Substitutions in a minibinder against ribosomal RNA small subunit methyltransferase G

The target is ribosomal RNA small subunit methyltransferase G from Pseudomonadota.

Target sequence: MTTTVSEIETFGPEEFLATMNVPRETLDGLRVYVRVLLDWQERLNLVGQSTIPDLWRRHILDSAQILQHIPDWQTRPRVWADLGTGAGFPGMVLALMGAGHVHLFEKSPRKCQFLRAAAEASGADVSVHEGHSDEFEAGAVDVLVSRACAPLNRLLGLAAPFFGPNSVAYFHKGQNLDDELTEATKYWNMETKIFQSCTDPRGRLIRVKGLRNVR

Starting binder sequence: MSRSKRNFLVYLRRALDGGQAEFLGGPDVVTNVRRHFGEEAAAELEAFKRAQGLDPDIDPSSEPHREYFRDPELRERYAAFVRELLARYARR

Here is the predicted structure of the unmutated complex.
Amino acid sequence: MTTTVSEIETFGPEEFLATMNVPRETLDGLRVYVRVLLDWQERLNLVGQSTIPDLWRRHILDSAQILQHIPDWQTRPRVWADLGTGAGFPGMVLALMGAGHVHLFEKSPRKCQFLRAAAEASGADVSVHEGHSDEFEAGAVDVLVSRACAPLNRLLGLAAPFFGPNSVAYFHKGQNLDDELTEATKYWNMETKIFQSCTDPRGRLIRVKGLRNVR
Amino acid sequence: MSRSKRNFLVYLRRALDGGQAEFLGGPDVVTNVRRHFGEEAAAELEAFKRAQGLDPDIDPSSEPHREYFRDPELRERYAAFVRELLARYARR
């Protein structure tokens, strides 16, 4: 089937459950997270207001789609890092799906307050880090993720200290990925693969392996 | 054992075996200890953190947290305590 989830007019929790084949318990945890997010959204700009009517597609499924590229995620828990998680996307969703422990990096103290409250209420297995990640050793993290709005080269710079031989990164990117990748390969040796987003026909997901400076 | 508890135990063991006790110093670990091992285990961890001069709610990115875990002796002391906690509470 070539129809993307972006073409479904109404996408909510039941459509998410059917799409990702999640147990009801997983869905319940995600619903708690969404409830806390909506409670805090009135005081803190966690997500774009225009995305809220479609949040199960635009945020929840958008985050979870990474797992479709990791076939053994249910039986082999990983240690994850989400670089610039913001409102917890994709990292909070990955933790609630049961993909492993997720380190959430966010510089905003108020967003970190939200992330801790949401994790406590929902049962997400996360660690919230207010600030930078320069204490992590290469290979301490299996999978790096980011949906942050930043150029690919900057994300790679943030990710590089985490990279060991078996590390992999998945970044959400938009239409400019080809140009960003051309620029990034001037500074980085890496193996990449690009996937079409299942939630947004203009969106991309890039997988990065073997990240090393060209020098 | 639930998948959530299994995943947390895998994470704890990996952090301990890898010499990465700083991953275990924040408030989120206390929350997960409470969730999976109960209030008594969480209270022991909180009391230990206070005895070490680490606020139970300490942000892992803060300088007091970083300074504590830079010291190899303190880092190992923390790791040893968490190992002992697991030995006492991580049964089914």
């Amino acid at each position: 089937m070539t129809t993307t989830v972006s073409e479904i007019e109404t996408f909510g929790p039941e459509e998410f459950l059917a799409t990702m084949n999640v147990p009801r318990e997983t869905l319940d945890g995600l619903r708690v997270y969404v409830r806390v997010l909506l409670d805090w959204q009135e005081r803190l700009n966690l997500v774009g207001q225009s995305t809220i009517p479609d949040l199960w597609r635009r945020h929840i499924l958008d985050s979870a789609q990474i797992l479709q590229h990791i076939p053994d995620w249910q039986t082999r828990p990983r240690v994850w890092a989400d670089l610039g998680t913001g409102a917890g996307f994709p990292g909070m969703v990955l933790a609630l799906m049961g993909a492993g422990h997720v380190h959430l990096f966010e510089k905003s103290p108020r967003k970190c307050q939200f992330l801790r409250a949401a994790a406590e209420a929902s049962g997400a297995d996360v660690s919230v880090h207010e600030g930078h990640s320069d204490e992590f050793e290469a290979g301490a993290v299996d999978v790096l993720v980011s949906r942050a709005c930043a150029p690919l080269n900057r994300l790679l710079g943030l990710a590089a200290p985490f990279f060991g031989p078996n590390s992999v990164a998945y970044f959400h990117k938009g239409q400019n990925l080809d140009d960003e990748l051309t620029e990034a390969t001037k500074y980085w040796n890496m193996e990449t693969k690009i996937f079409q987003s299942c939630t947004d026909p203009r969106g991309r997901l890039i997988r990065v392996k073997g990240l090393r400076n060209v020098r | 054992m639930s998948r959530s508890k299994r995943n947390f135990l895998v994470y704890l063991r990996r952090a301990l075996d890898g010499g990465q006790a700083e991953f275990l110093g924040g408030p989120d670990v206390v929350t997960n200890v409470r969730r999976h091992f109960g209030e008594e285990a969480a209270a022991e961890l909180e009391a230990f953190k206070r005895a070490q001069g680490l606020d139970p709610d300490i942000d892992p990115s803060s300088e007091p947290h970083r300074e504590y875990f830079r010291d190899p002796e303190l880092r190992e002391r923390y790791a040893a305590f968490v190992r002992e906690l697991l030995a006492r509470y991580a049964r089914r």

Every structure and binding outcome described here is computed, and none is measured.

Trial 1. The change is Arg14 to Lys, in the binder's first helix, and the predicted verdict is destabilizing for binding. In the starting design, Arg14 rests against target Val79, forms a salt bridge with Asp142 and donates a hydrogen bond to the backbone of Gly139. With lysine, the complex cannot be placed with confidence. Lysine keeps the charge, so the longer reach and multiple hydrogen-bond donors of arginine probably matter here. The starting design remains the template for the next substitution.

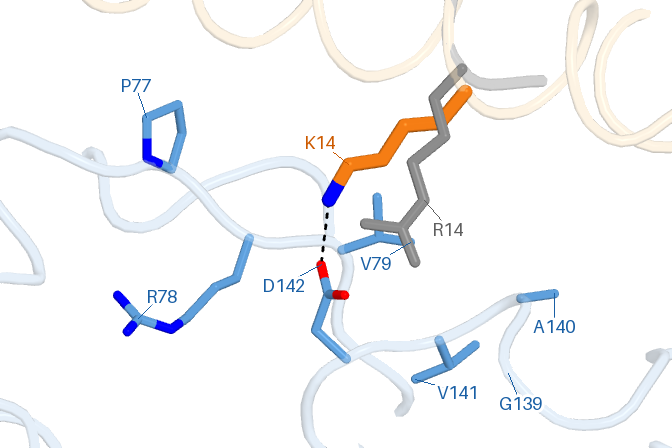
Arg14 to Lys near target Val79, Gly139 and Asp142, with the old side chain in gray, the new one in orange and target residues in blue. Only one of the repeated predictions is pictured each time, with dashes for its possible hydrogen bonds; only those that persist from model to model count as bonds in the text.

Trial 2. What Gly26 to Asn does to predicted binding is strengthen it greatly. Gly26 lies in a binder loop and has no lasting contact with the target. Asparagine lies against Ser127 and hydrogen bonds to the backbone of Val128, both in a target strand. Nearby, binder Asp28 gains packing against target Arg116, while binder Tyr11 loses its hydrogen bond to His103. A short amide is well suited to pairing with exposed strand backbone, and this new anchor plausibly explains the gain. The variant becomes the template.

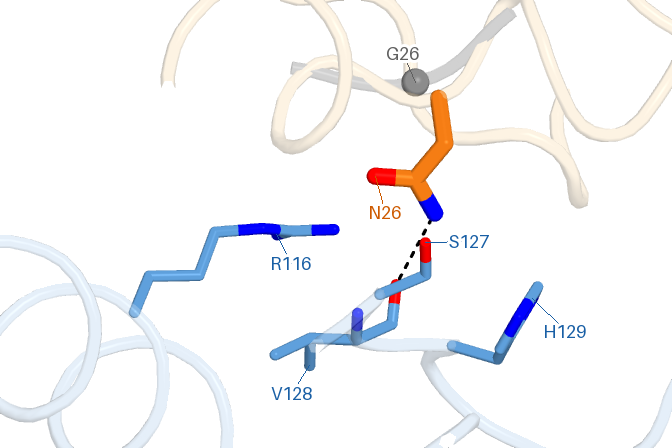
Gly26 to Asn, with target Arg116, Ser127, Val128 and His129.

Trial 3. After Tyr11 to Leu, the predicted affinity for the target is much lower. Tyr11 projects from the first helix onto a patch of target strand residues, Val79, His101 and His103. The leucine variant has no reliable docking geometry. Leucine is hydrophobic, but it is shorter and lacks a flat ring, so it probably cannot cover the valine and both histidines. Tyr11 stays in the template.

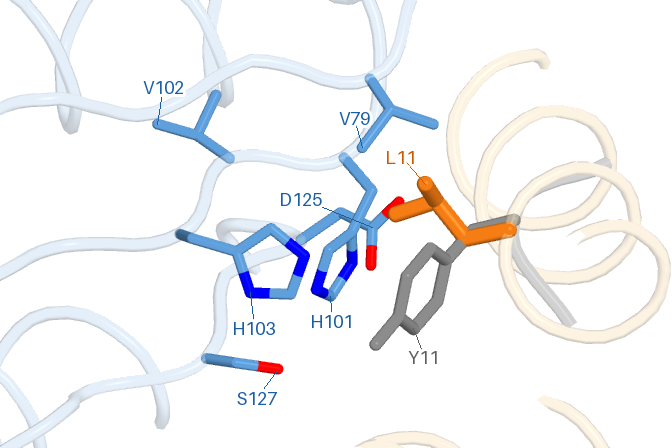
Tyr11 to Leu, overlaid on the template's pose, with target Val79, His101 and His103.

Trial 4. Here Asp28 to Tyr is examined. Modelled binding to the target is sharply diminished by it. Asp28, in the binder's third helix, forms a salt bridge with target Arg116, hydrogen bonds to the backbone of Val128 and packs against Arg116, Ser127 and Val128. With tyrosine, the binder's placement becomes uncertain. The likely cause is that a bulky neutral ring replaces a compact carboxylate that serves both a positive side chain and the strand backbone. The template is unchanged.

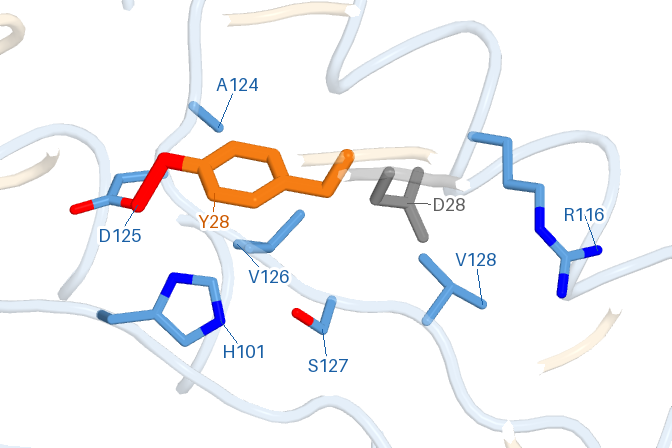
Asp28 to Tyr, with target Arg116, Val126, Ser127 and Val128.

Trial 5. The changes are Tyr11 to Ser and Pro60 to Glu, and the computed verdict is strongly destabilizing for binding. In the template, Tyr11 covers target Val79, His101 and His103, while Pro60, in a binder loop, only grazes His129. The variant yields no trustworthy pose. Losing the ring is a reasonable suspect given the leucine result, but freeing the loop from proline and adding a charge could also contribute. Neither substitution is kept.

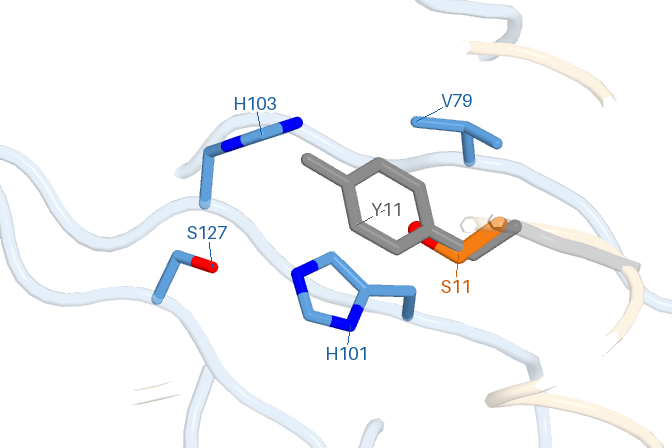
Tyr11 to Ser, overlaid on the template's pose, with target Val79, His101, His103 and Ser127.

Trial 6. What Thr31 to Ile does to predicted binding is weaken it severely. Thr31, in the third helix, sits against target Glu120, and the isoleucine variant does not dock convincingly. Both side chains are beta-branched, but isoleucine is larger and has no hydroxyl, which may suit a charged neighbor poorly. That single contact does not fully explain so large an effect. Thr31 is retained.

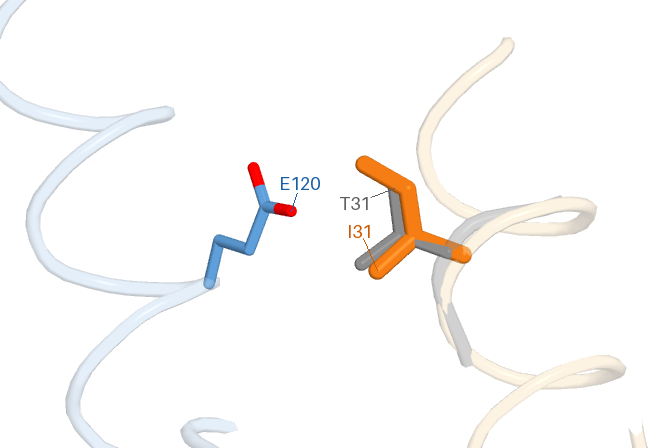
Thr31 to Ile, with target Glu120.

Trial 7. After Asn32 to His, the expected affinity for the target is higher. In the template, Asn32 of the third helix only brushes target Ala124, Asp125 and Val126. Histidine packs against Asp125 and hydrogen bonds to the backbone of Val126. Its ring offers a broader surface along with polar nitrogens, which seems to extend the binder's hold on the strand already engaged by Asn26 and Asp28. Binder Arg70 also gains a salt bridge with Glu135, while hydrogen bonds from binder Phe8 to Asp125 and from binder Arg35 to Ala119 disappear. His32 joins the template.

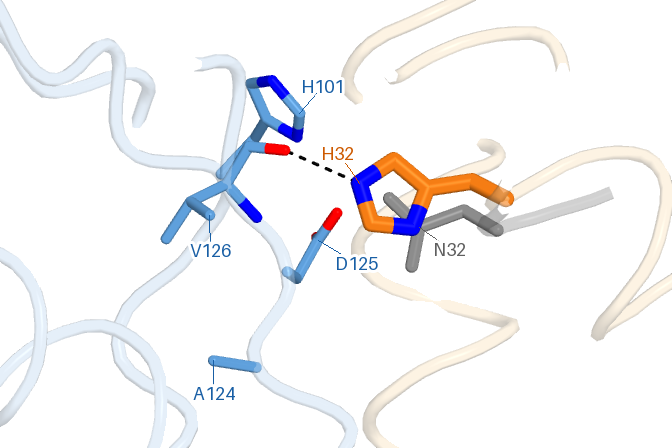
Asn32 to His, with target Ala124, Asp125 and Val126.

Trial 8. Here Tyr11 to Phe is examined. Predicted binding to the target is enhanced by it. Phenylalanine covers the same target residues as tyrosine: Val79, His101 and His103. The tyrosine's hydrogen bond to His103 has been absent since trial 2, so the hydroxyl may be a polar group with little to do. Read with the leucine and serine variants, this suggests that the ring is what counts. Elsewhere, the backbone of binder Phe8 regains its bond to Asp125, and binder Gln20 bonds to the backbones of Gly139 and Ala140, though some packing on Pro77 and Ala140 is lost. Phe11 is carried forward.

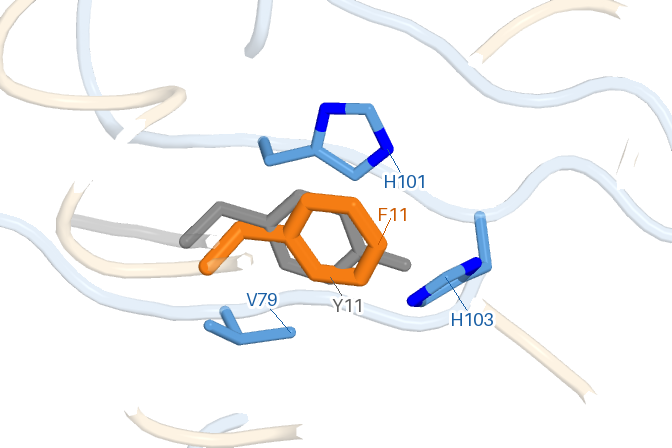
Tyr11 to Phe, with target Val79, His101 and His103.

Trial 9. The change is Ser4 to His, and the predicted verdict is roughly neutral for binding. Ser4, early in the first helix, makes only glancing contact with target Asp125, whereas histidine reaches Leu96. Binder Phe23 gains contact with Ala140 and loses it with His129, binder Asp59 gains a hydrogen bond to the backbone of Glu130, and Gln20 loses its bonds to Gly139 and Ala140. The gains and losses appear to cancel, and the template keeps Ser4.

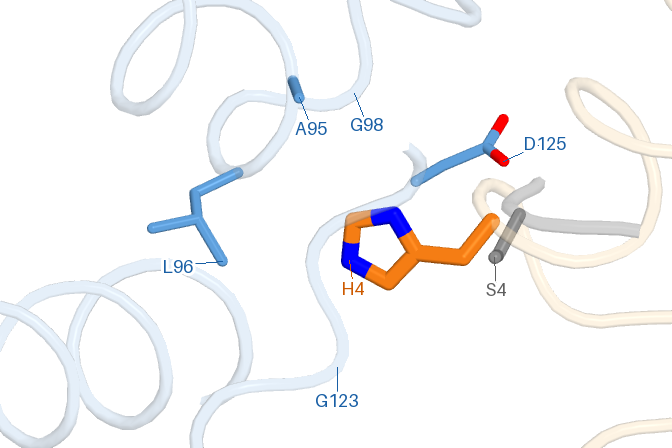
Ser4 to His, with target Leu96, Gly98 and Asp125.

Trial 10. What Arg6 to Met and Glu22 to Gln together do to modelled binding is strengthen it. In the first helix, Arg6 bonds to the backbone of target Gln74 and packs against Pro77. Met6 makes no persistent contact, but binder Arg3 now engages Gln74 and the backbone of Gly98. In the second helix, Glu22 touches target Phe136 and bonds to the backbone of Glu137. Gln22 packs against Glu137 and bonds to the backbones of both Glu137 and Ala138. Removing a negative charge beside this acidic loop may help, as may the recruitment of Arg3, but the trial does not separate the two substitutions. Both enter the template.

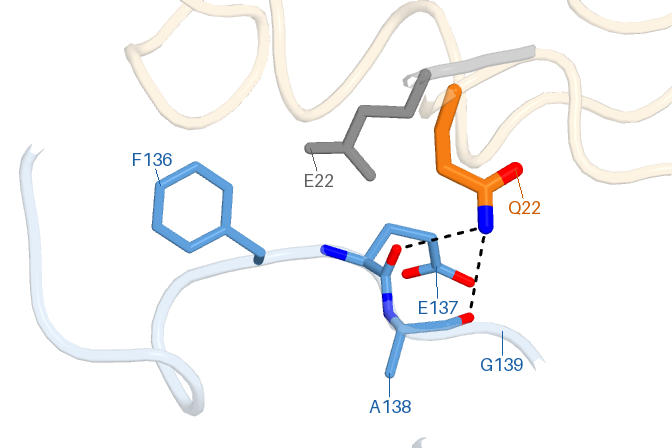
Glu22 to Gln, with target Phe136, Glu137, Ala138 and Gly139.

Trial 11. After Arg35 to Lys and Arg66 to Glu, the computed affinity for the target is far lower. Arg35, in the third helix, lies against target Gly123, and lysine trades this packing for a hydrogen bond to the same residue's backbone. Arg66, in the fifth helix, is only marginally in contact with target Glu135, and its replacement puts two negative charges close together. Binder Gln22 also loses Glu137, and Gln20 moves from Gly139 to Ala140. Charge repulsion and the loss of arginine packing are both plausible causes. The template keeps both arginines.

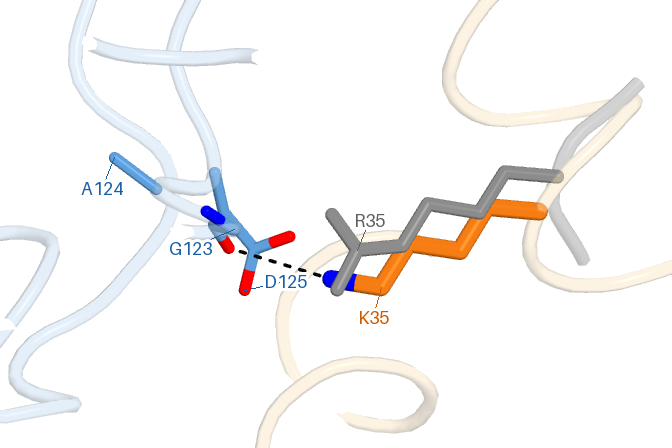
Arg35 to Lys, with target Gly123, Ala124 and Asp125.

Trial 12. Here Asn7 to Arg and Gln20 to Leu are examined. Predicted binding to the target is greatly diminished by the pair. Asn7, in the first helix, bonds to the backbone of target Gly98 and sits against Gly100, while Gln20, in a binder loop, touches Gly139. No dependable complex emerges for the variant. Arginine may be too long for such a close approach to the backbone, and leucine cannot hydrogen bond through its side chain, but their effects cannot be told apart. Neither is adopted.

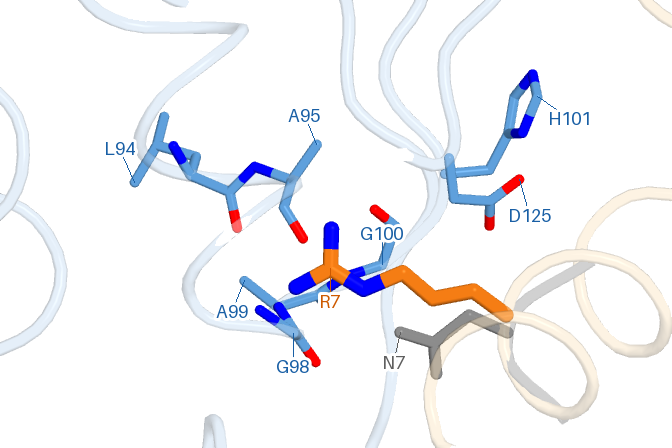
Asn7 to Arg, overlaid on the template's pose, with target Gly98, Ala99, Gly100 and His101.

Trial 13. The change is Phe23 to Arg, and the modelled verdict is strongly destabilizing for binding. Phe23, in the second helix, nestles among target His103, Gly139 and Phe162. Arginine instead lies against Glu135 and Phe136 and bonds to the backbone of Glu135. Binder Arg66 gains salt bridges with Asp134 and Glu135, and Arg70 gains one with Glu135, while Gln20 loses Gly139 and Gln22 loses Glu137. The added charge pairs, which would compete with water at the surface, apparently cannot make up for the lost aromatic packing. Phe23 stays.

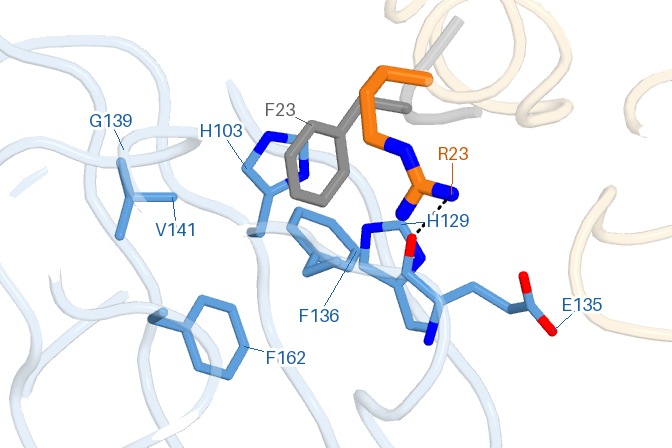
Phe23 to Arg, with target His103, Glu135, Phe136, Gly139 and Phe162.

Trial 14. What Arg35 to Ala does to predicted binding is weaken it greatly. Arg35 packs against target Gly123, and alanine keeps no regular contact with the target. As in the previous trial, Gln20 and Gln22 lose Gly139 and Glu137, while binder Arg66 gains salt bridges with Asp134 and Glu135. This single substitution shows that Arg35 matters in the model, perhaps by steadying the binder's orientation, although its modest contact does not explain the size of the loss. The template is unchanged.

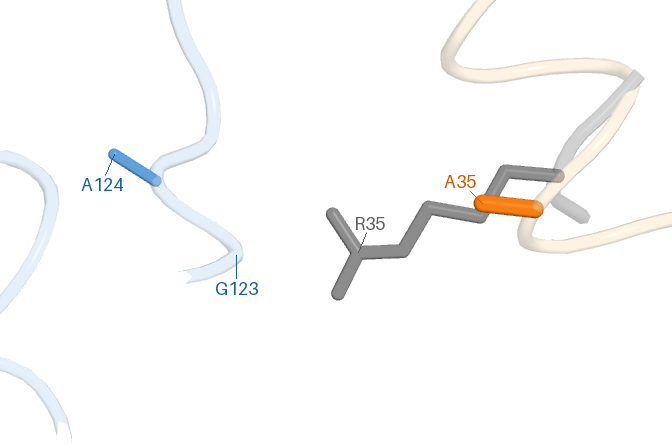
Arg35 to Ala, with target Gly123 and Ala124.

Trial 15. After Gln22 to Val, the expected affinity for the target is about the same. Gln22 bonds to the backbones of target Glu137 and Ala138, whereas valine packs against Phe136 and Ala138. Binder Gln20 shifts from Gly139 to Ala138 and forms a backbone hydrogen bond there, and binder Asp59 loses its bond to His129. This target loop seems to accept either polar or nonpolar contact, so the loss of the Gln22 bond to Glu137 is unlikely to explain trials 11, 13 and 14 by itself. The template retains Gln22.

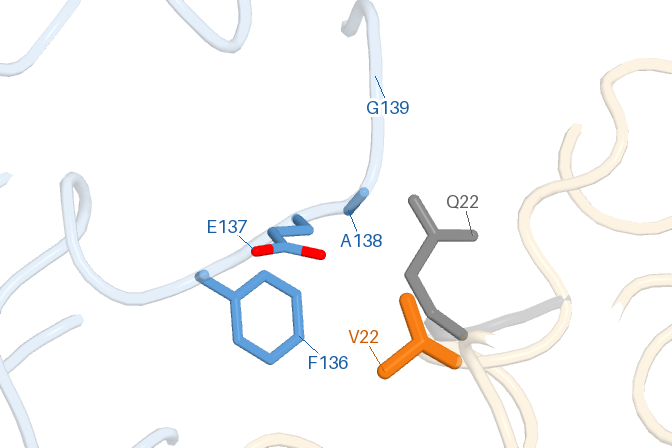
Gln22 to Val, with target Phe136, Glu137, Ala138 and Gly139.

Trial 16. Here Arg14 to Pro is examined. Computed binding to the target is severely diminished by it. In the current template, Arg14 forms a salt bridge with target Asp142, and the proline variant has no well-defined bound position. Proline removes the charge and, lacking a backbone NH, is likely to distort the first helix, which also carries Asn7 and Phe11. Since lysine also fares worse, the site appears to prefer arginine specifically. Arg14 is kept.

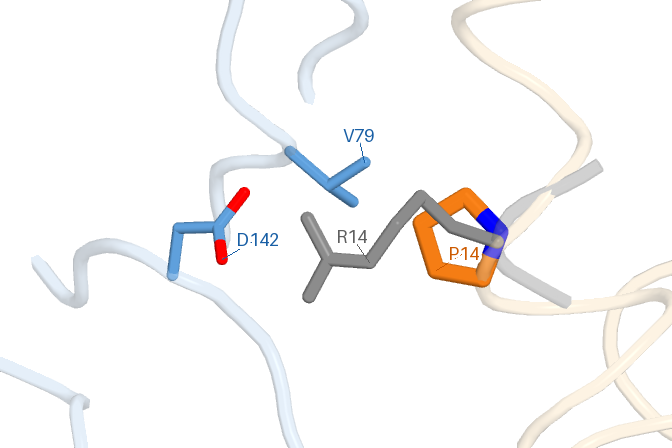
Arg14 to Pro, overlaid on the template's pose, with target Val79 and Asp142.

Trial 17. The changes are Asn7 to Arg and Asp28 to Ser, and the predicted verdict is strongly destabilizing for binding. In the template, Asn7 holds the target at Gly98 and Gly100, and Asp28 links Arg116 with the backbone of Val128. The variant's pose is too uncertain to assign new contacts. Serine is small but uncharged, so like tyrosine it cannot form the salt bridge. Arg7 has now appeared in two unfavorable pairs, but never alone, so the cause remains unresolved. Neither substitution is carried forward.

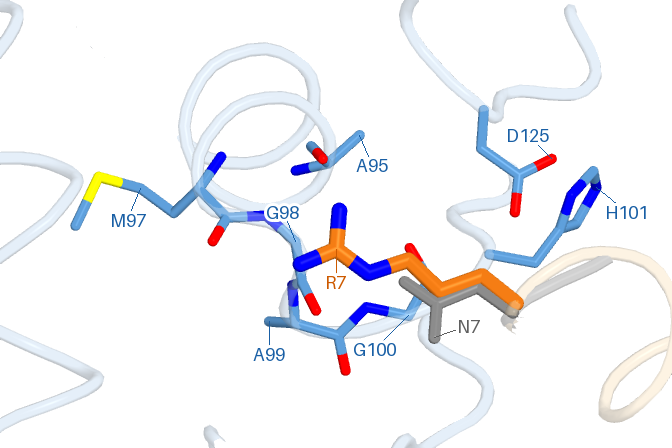
Asn7 to Arg, overlaid on the template's pose, with target Gly98, Ala99, Gly100 and His101.

Trial 18. What Arg3 to Ile and Asn26 to Glu do to predicted binding is weaken it sharply. Arg3, in the first helix, bonds to the backbones of target Trp73, Gln74 and Gly98. Asn26 bonds to His129 and the backbone of Val128, and packs against Ser127 and His129. The variant cannot be docked with confidence. Isoleucine has no side-chain hydrogen-bond donors, and glutamate replaces a short amide with a longer acid close to binder Asp28. Either could be responsible, and the template stands.

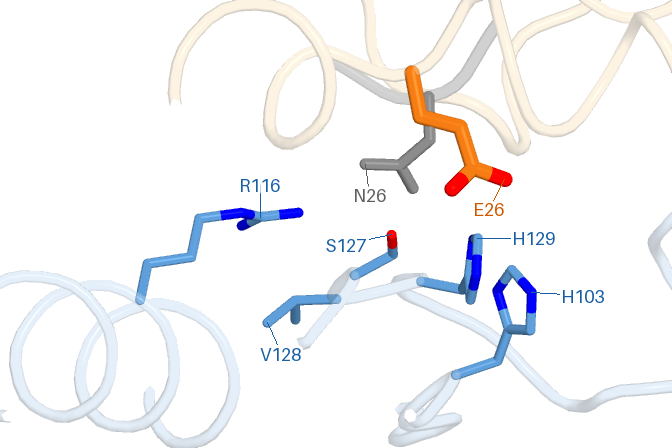
Asn26 to Glu, with target Arg116, Ser127, Val128 and His129.

The best design overall is the template from trial 10, carrying Arg6 to Met, Tyr11 to Phe, Glu22 to Gln, Gly26 to Asn and Asn32 to His. It is predicted to bind far better than the starting design, and its interface is modelled with confidence.

Final binder sequence: MSRSKMNFLVFLRRALDGGQAQFLGNPDVVTHVRRHFGEEAAAELEAFKRAQGLDPDIDPSSEPHREYFRDPELRERYAAFVRELLARYARR

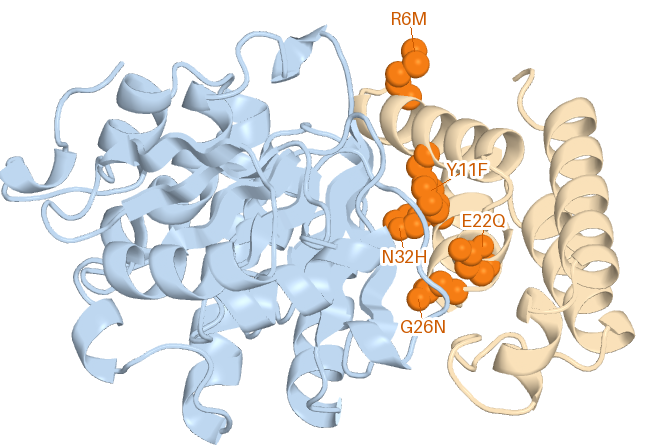
The whole final complex, with the target in pale blue, the binder in pale orange and the side chains that differ from the start as orange spheres.

The predictions favor a binder that combines aromatic packing with hydrogen bonds to the target's backbone. Binder position 11 wants a ring over target Val79, His101 and His103, preferably phenylalanine, and position 23 wants its phenylalanine against His103 and Phe162. Along the target strand from Val126 to His129, the favored residues are asparagine at binder position 26, aspartate at 28 to pair with target Arg116, and histidine at 32. Arginine is preferred at 14, facing target Asp142, and at 35, against Gly123, while threonine is preferred to isoleucine at 31. Binder Arg3 and Asn7 engage the backbone around target Gly98 and seem worth keeping, though neither is tested alone. Positions 4 and 22 tolerate histidine and valine, respectively.

The predictions argue against removing either aromatic ring, shortening Arg14 or Arg35, placing proline at position 14, or giving up the compact acid at 28. They also suggest caution with added negative charge near target Glu135, and offer no sign that extra salt bridges there can replace lost packing.